A single leucine, on a strand near the start of the target chain, is approached in two ways at once: a binder strand hydrogen-bonds to its backbone, and a binder helix covers its side chain. It belongs to a type 1 glutamine amidotransferase-like domain-containing protein from Eubacteriales, and we are looking at it with an 82-residue minibinder. Every structure and every change in binding here comes from prediction, not from measurement.

Here is the target: MVKLISHFSSVGSLIKEEIENKKVAFIPTASLREGYTGYVSSARKLFKKLGAIVTEIDISTEAYSTIQSVFEDADVIYFTGGNSFFLIDQLRKTGTDELLKKELAKGKLMIGESAGAIICAPSI

And here is the starting binder: NSPQIIEVIPASPDDQEEVFNLLLNFLKVILGLSEKDAKKFRKEFKKVYKSRKSKSYKKKFKKLLKKIEKKMNELIDLIDVN

A model of the two together, with the target as the first chain:
Amino acid sequence: MVKLISHFSSVGSLIKEEIENKKVAFIPTASLREGYTGYVSSARKLFKKLGAIVTEIDISTEAYSTIQSVFEDADVIYFTGGNSFFLIDQLRKTGTDELLKKELAKGKLMIGESAGAIICAPSI
Amino acid sequence: NSPQIIEVIPASPDDQEEVFNLLLNFLKVILGLSEKDAKKFRKEFKKVYKSRKSKSYKKKFKKLLKKIEKKMNELIDLIDVN
Repeated sequence: MVKLISHFSSVGSLIKEEIENKKVAFIPTASLREGYTGYVSSARKLFKKLGAIVTEIDISTEAYSTIQSVFEDADVIYFTGGNSFFLIDQLRKTGTDELLKKELAKGKLMIGESAGAIICAPSI
Repeated sequence: NSPQIIEVIPASPDDQEEVFNLLLNFLKVILGLSEKDAKKFRKEFKKVYKSRKSKSYKKKFKKLLKKIEKKMNELIDLIDVN
């Protein structure tokens, strides 16, 4: 299941039934080099308010075996907005892109936020 | 492998193109959606988006998402999840 959301803090309550009592892998990696990150703290707060069990993990610094264990255990994998090129680069460098393919093929819920994120490509 | 569903939840109508582009980039990076297919879907989106103020818009956009869902599931079926 793939959900694309422009502003999670504004509309995330619409999917409460898919979040409540679920294990959420919360991936802030895209936001880590951004000047404004209020959307990250707002999203984290809303997941907790909706009754999620949140495990926050940065794929750019975490060991692969830990990323794999967290992704396999999670009911939901959530990606914050921010710098999509940094996130994509880190997914490829760490092999996390292959982990995500496998989890998606199993039917895992993946949520991507575009708030404050520019998915539009700067060249390079 | 269960059929996968795509849901797009824009906070406002103005966010819809941004969220659609996020969807295509996700499919390109994670599932290897070809640039040719991505361009085709983006062209179809531009046609549908021109009618965004009409009562038929939601139905047309849902039909486009169903085409993209079908392609996504074809790409997933090529993945061995052993």

That leucine is target Leu4. Binder Ile5, Glu7 and Ile9 pair with the target backbone from Val2 to Ser6. The binder's first helix runs across Leu4 toward the target's helices, and its third helix rests near target Lys101, Leu104 and Ala105. Each step mutates the working design, the best binder so far, and is judged against it.

## Step 1: Pro10Gln and Leu23Ile

We begin with Pro10Gln and Leu23Ile, a pair predicted to be deleterious. Binder Pro10, in the loop after the strand, only grazes target Ser6, while Leu23 in the first helix lies against target Leu4. The variant cannot be placed reliably, so we cannot trace the loss to either mutation. We keep the starting design.

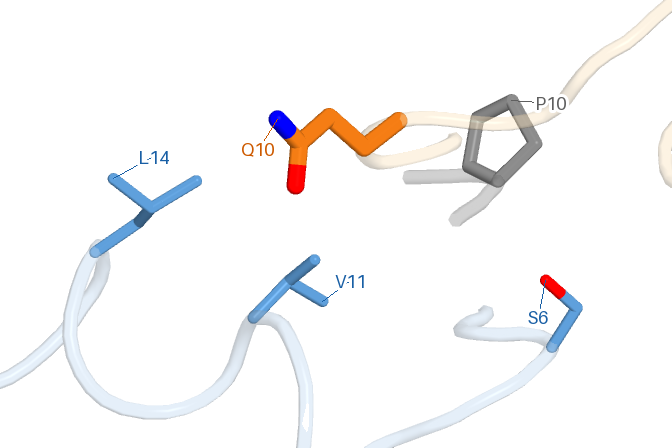
Pro10Gln, with the old side chain in gray, the new one in orange, and target Ser6, Val11 and Leu14 in blue. These views use one predicted model apiece and draw its polar contacts as dashes; some don't hold up in repeat predictions, and the text doesn't count them.

## Step 2: Pro10Ala

Pro10Ala, on its own, is expected to enhance affinity greatly. Alanine brushes target Ser6 just as proline does, and binder Asp15 even loses its hydrogen bond to that serine, so the contacts do not explain the gain. Perhaps removing the proline ring lets the loop relax between strand and helix. Ala10 enters the working design.

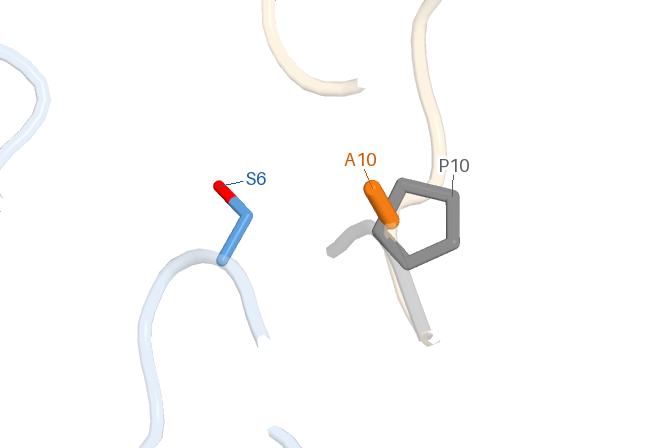
Pro10Ala beside target Ser6.

## Step 3: Ala10Leu and Phe26Ile

With Ala10Leu and Phe26Ile, the binder is inferior by the score. Leu10 makes only glancing contact with target Ser6 and Val11, although nearby binder Ala11 and Asp15 gain hydrogen bonds to Ser6. In the first helix, Phe26 reaches target Leu104 and Met110, whereas isoleucine keeps only Met110. Binder Ile30 and Ile76 also lose some packing. The smaller side chain may underfill this hydrophobic patch, but the two mutations cannot be separated, and neither is kept.

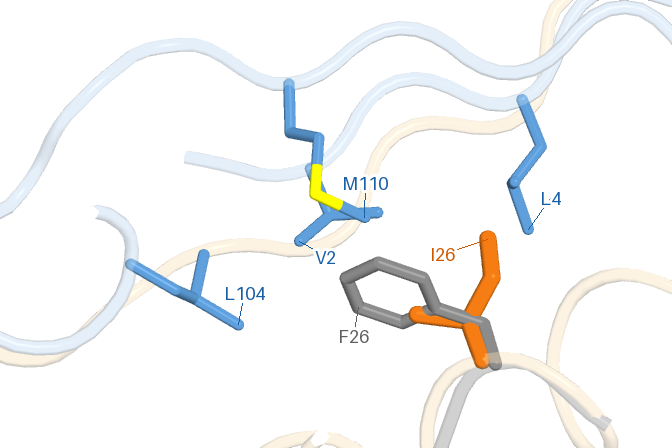
Phe26Ile among target Val2, Leu4, Leu104 and Met110.

## Step 4: Val8Tyr

On the binder strand, Val8Tyr is predicted to destabilize the complex severely. The valine has only a light contact with target Leu4, yet with tyrosine no dependable binding arrangement emerges. Valine suits a strand, and a large ring here may crowd the pairing or the binder's own fold. Val8 stays.

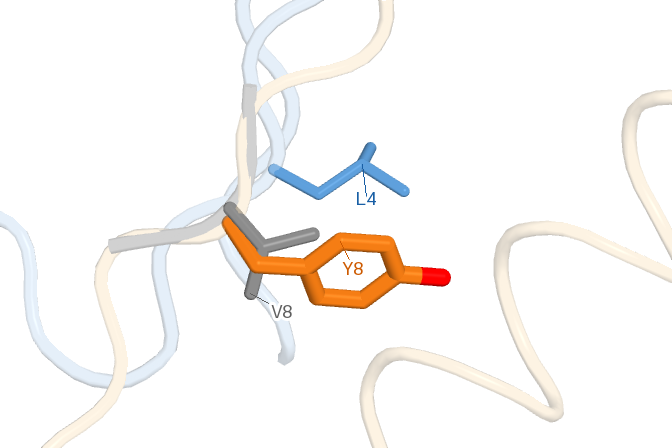
Val8Tyr next to target Leu4.

## Step 5: Ile9Val

One residue along, Ile9Val is expected to reduce affinity. Both residues hydrogen-bond through the backbone to target Leu4 and Ser6, and both sit against target Ile5 and Val11. Since the partners are unchanged, a plausible reading is that valine, one carbon smaller, fills the same hydrophobic space less fully. We retain Ile9.

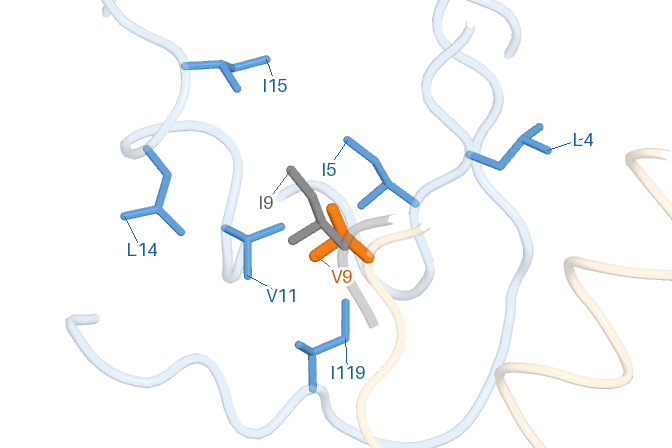
Ile9Val with target Leu4, Ile5, Val11 and their neighbors.

## Step 6: Asp15Glu and Glu18Ala

Two mutations in the first helix, Asp15Glu and Glu18Ala, are together predicted to be beneficial. The longer Glu15 keeps the contact with target Ser6 and adds a hydrogen bond to target His7. Ala18 gives up the glutamate's hydrogen bond to target Ser114 and hardly reaches it. The extra reach at 15 may help, as may alanine's preference for helices or the removal of one of two neighboring negative charges. Both mutations go forward.

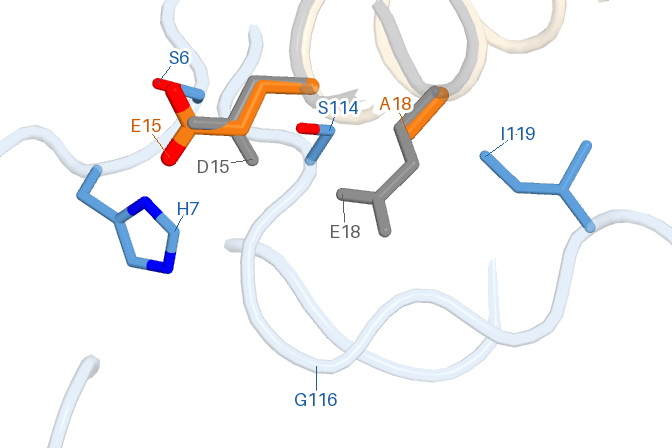
Asp15Glu and Glu18Ala near target Ser6, His7 and Ser114.

## Step 7: Val29Ser and Ile30Lys

Further along that helix, Val29Ser with Ile30Lys is predicted to be strongly deleterious. Val29 nestles against target Ile88, Leu91 and Arg92, and Ile30 against target Asp97, Leu100 and Lys101. The variant's position on the target is uncertain. A lysine near Asp97 might look attractive, but this patch probably depends on nonpolar packing, which a small hydroxyl group and a charge would serve poorly. We drop the pair.

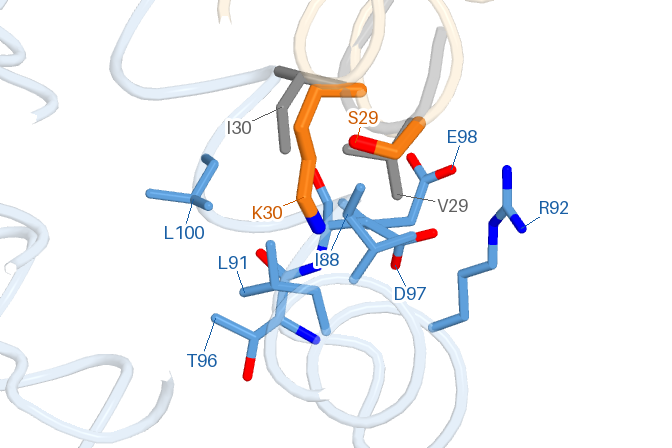
Val29Ser and Ile30Lys, laid onto the earlier design's pose, with target Ile88, Leu91, Arg92, Asp97 and Leu100.

## Step 8: Gln4Val

Gln4Val, in the loop before the binder strand, is inferior by the score. Glutamine hydrogen-bonds to the backbone of target Met1 and Leu104, linking the target's strand to one of its helices. Valine merely leans on Met1. Its side chain cannot form hydrogen bonds, so the missing link is the likely cost, and Gln4 remains.

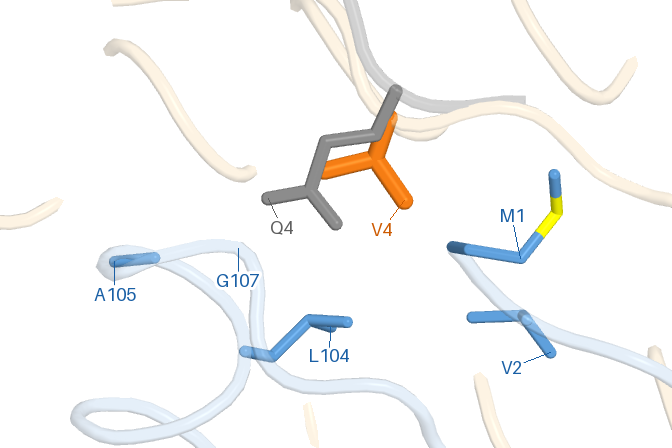
Gln4Val with target Met1, Val2, Leu104, Ala105 and Gly107.

## Step 9: Ala10Thr and Ile30Tyr

Combining Ala10Thr with Ile30Tyr is expected to reduce affinity sharply. Ala10 scarcely meets target Ser6, whereas Ile30 fits among target Asp97, Leu100 and Lys101. We have no trustworthy model of the new contacts. Tyrosine may be too bulky for that space, though a branched threonine could also strain the loop. The working design is unchanged.

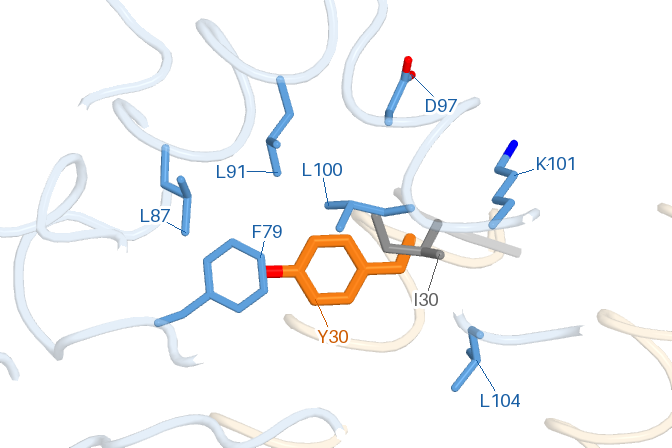
Ile30Tyr amid target residues including Leu91, Asp97, Leu100 and Lys101.

## Step 10: Leu31Val

Next comes Leu31Val, which is predicted to destabilize the complex. From the first helix, leucine presses against target Leu104, while the shorter valine only skims Leu104 and Lys101. A close approach between like charges, binder Glu7 and target Glu18, also disappears, but that apparently does not repay the lost packing. We keep the leucine.

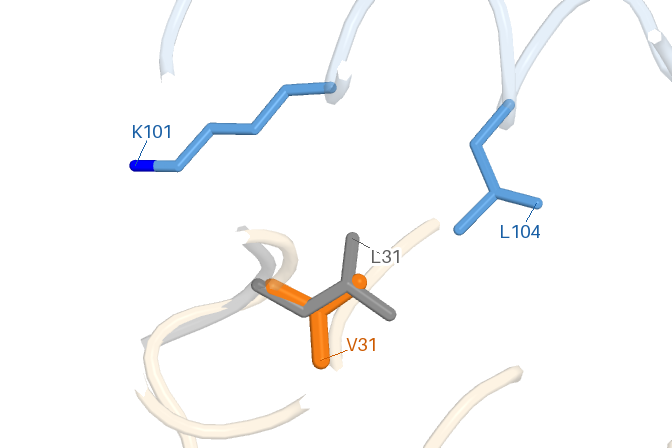
Leu31Val facing target Lys101 and Leu104.

## Step 11: Glu15Ile and Ile79Met

The variant carrying Glu15Ile and Ile79Met is far inferior by the score. In the working design, Glu15 touches target Ser6 and hydrogen-bonds to His7, and Ile79 in the third helix rests on target Lys101 and Ala105. The variant has no reliable placement. Isoleucine cannot make the glutamate's hydrogen bond, and flexible methionine may pack less firmly, so either could contribute. Both are set aside.

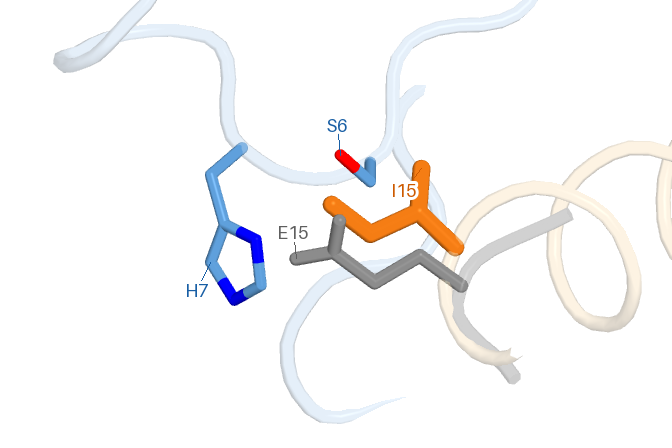
Glu15Ile, superimposed on the earlier design's pose, beside target Ser6 and His7.

## Step 12: Ile5Gln and Ile79Val

Ile5Gln together with Ile79Val is predicted to stabilize the complex. On the strand, Gln5 preserves the packing against target Met1 and the backbone bond to target Val2. Val79 still meets target Lys101 and Ala105. Elsewhere, binder Val19 gains contact with target Ile5, which may reflect slightly closer seating, but the contacts at the mutated positions offer no explanation. The working design takes both mutations.

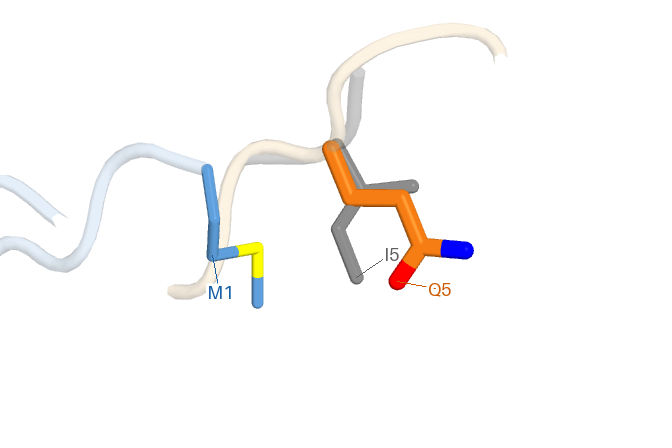
Ile5Gln alongside target Met1.

## Step 13: Gln4Pro and Phe26Met

Now we take Gln4Pro and Phe26Met, and the pair is predicted to be deleterious. Proline loses the hydrogen bonds to the backbone of target Met1 and Leu104, leaving a faint contact with Met1. Phe26, which in the current model lies against target Leu4, Phe79 and Leu87, gives way to a methionine that retains only Phe79. Either loss could account for the result, and we adopt neither mutation.

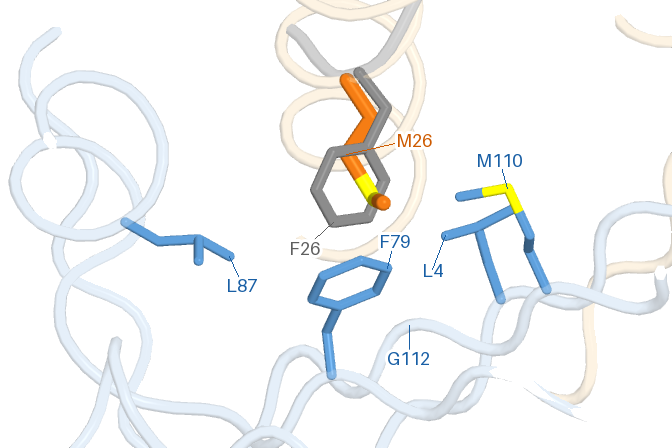
Phe26Met with target Leu4, Phe79, Leu87, Met110 and Gly112.

## Step 14: Leu23Val

The single mutation Leu23Val is expected to reduce affinity by a wide margin. Valine still contacts target Leu4, but along the same helix binder Val19 loses target Ile5 and binder Val29 loses target Arg92, while binder Glu15 and Ile30 pick up contacts. A shorter side chain that branches near the backbone may shift how the whole helix sits, and valine is also a poorer helix former. Leu23 stays.

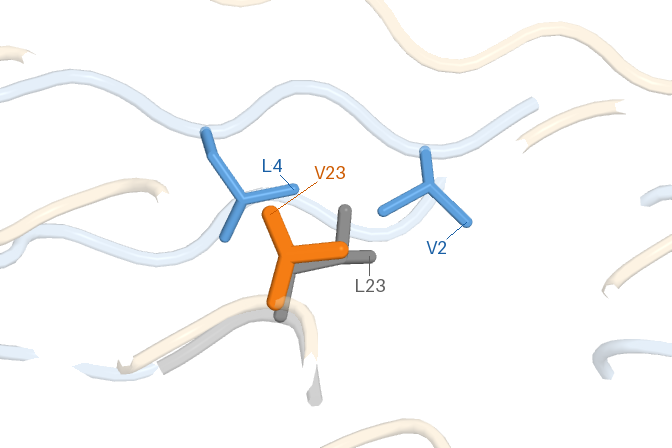
Leu23Val against target Val2 and Leu4.

## Step 15: Ile6Met and Val79Gln

Ile6Met and Val79Gln are jointly predicted to be highly deleterious. Strand position 6 stays at the fringe of the interface, trading light contact with target Val2 and Leu4 for light contact with Met1 and Val2. Gln79 gains a hydrogen bond to target Lys101 but loses Ala105, and binder Val19 again parts from target Ile5. The new bond may be a poor exchange for nonpolar packing, or Met6 may unsettle the strand. We discard both.

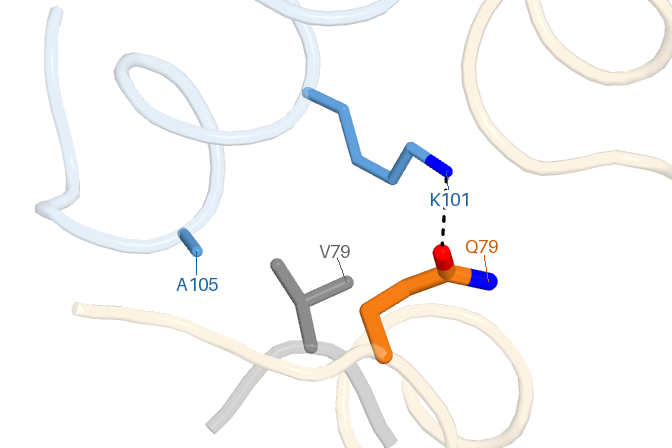
Val79Gln beside target Lys101 and Ala105.

## Step 16: Val8Ala and Leu23His

Val8Ala with Leu23His is predicted to destabilize the complex greatly. Both original residues face target Leu4, Val8 loosely and Leu23 closely, and the variant's binding mode is too uncertain to read. Burying a polar histidine against that leucine is probably costly, and alanine favors a strand less than valine does. The working design stands.

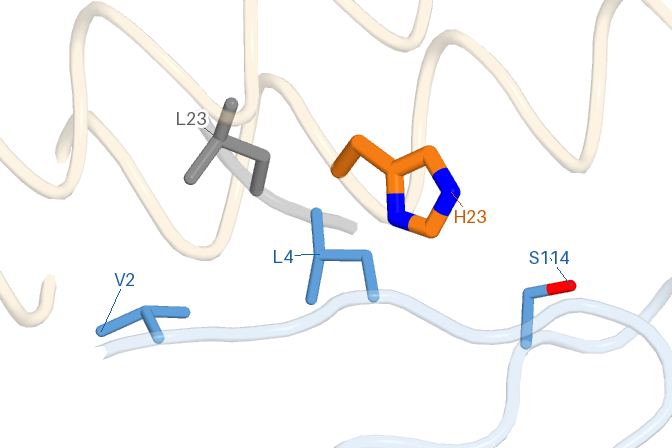
Leu23His near target Val2, Leu4 and Ser114.

## Step 17: Val19Ala and Leu23Phe

With Val19Ala and Leu23Phe, the design is far inferior by the score. Val19 covers target Leu4, Ile5 and Ser6, whereas alanine only grazes Leu4 and Ser114. Phe23 keeps target Leu4 and adds Val2, and some contacts appear elsewhere, but binder Leu22 loses target Leu4 and Gly112, and binder Asn25 loses target Ile88. Moving bulk one turn along the helix may tilt it out of its fit. Neither mutation is kept.

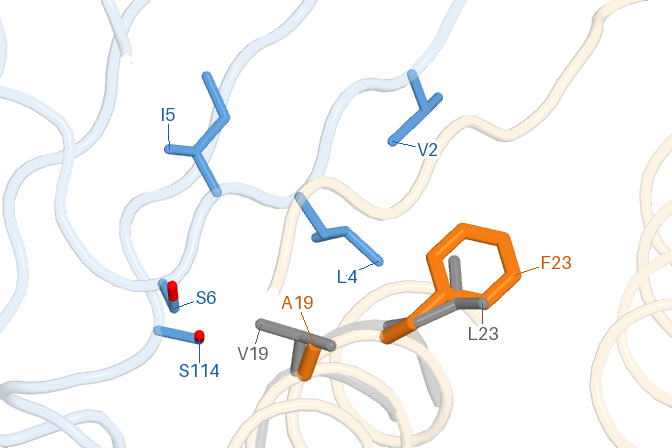
Val19Ala and Leu23Phe with target Val2, Leu4, Ile5, Ser6 and Ser114.

## What the target asks of a binder

The best design overall is the one from step 12. It carries Ile5Gln, Pro10Ala, Asp15Glu, Glu18Ala and Ile79Val, is far superior to the start by the score, and has a confidently predicted interface.

Here is its sequence: NSPQQIEVIAASPDEQEAVFNLLLNFLKVILGLSEKDAKKFRKEFKKVYKSRKSKSYKKKFKKLLKKIEKKMNELIDLVDVN

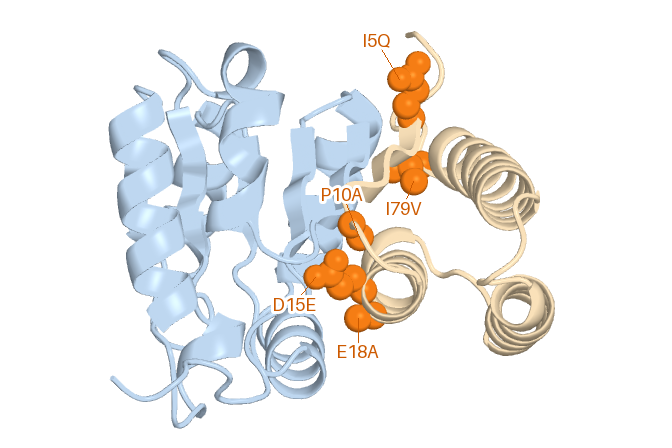
The final complex, with the target in pale blue, the binder in pale orange and the side chains that differ from the start as orange spheres.

So what do the predictions favor? First, they favor a binder strand that pairs with target Val2, Leu4 and Ser6 through positions 5, 7 and 9. Position 5 accepts glutamine, Glu7 forms a salt bridge with target Lys3, and position 9 does better with isoleucine than valine against target Ile5 and Val11. Before the strand, Gln4 supplies hydrogen bonds to the target backbone. After it, alanine is much preferred to proline at 10, the only gain we can assign to a single mutation.

Second, they favor a closely fitted hydrophobic face on the first helix. Binder Val19, Leu22, Leu23 and the aromatic Phe26 surround target Leu4, while Val29, Ile30 and Leu31 meet the target's helices. Early in that helix, Glu15 and Ala18 are favored as a pair, although the hydrogen bond to target His7 is absent from the final model. From the third helix, nonpolar Ile76 and Val79 cover the area around target Ala105.

Finally, the predictions argue against shortening binder Leu23, Leu31 or Ile9 to valine, with Leu23 the most sensitive, and against tyrosine at 8 or valine at 4. Less directly, since these mutations come in pairs, they discourage polar residues at 23, 29, 30 and 79, trimming Val19, and giving up the ring at 26. On this surface, being hydrophobic does not appear to be enough: the favored side chains also have the length and shape to fit.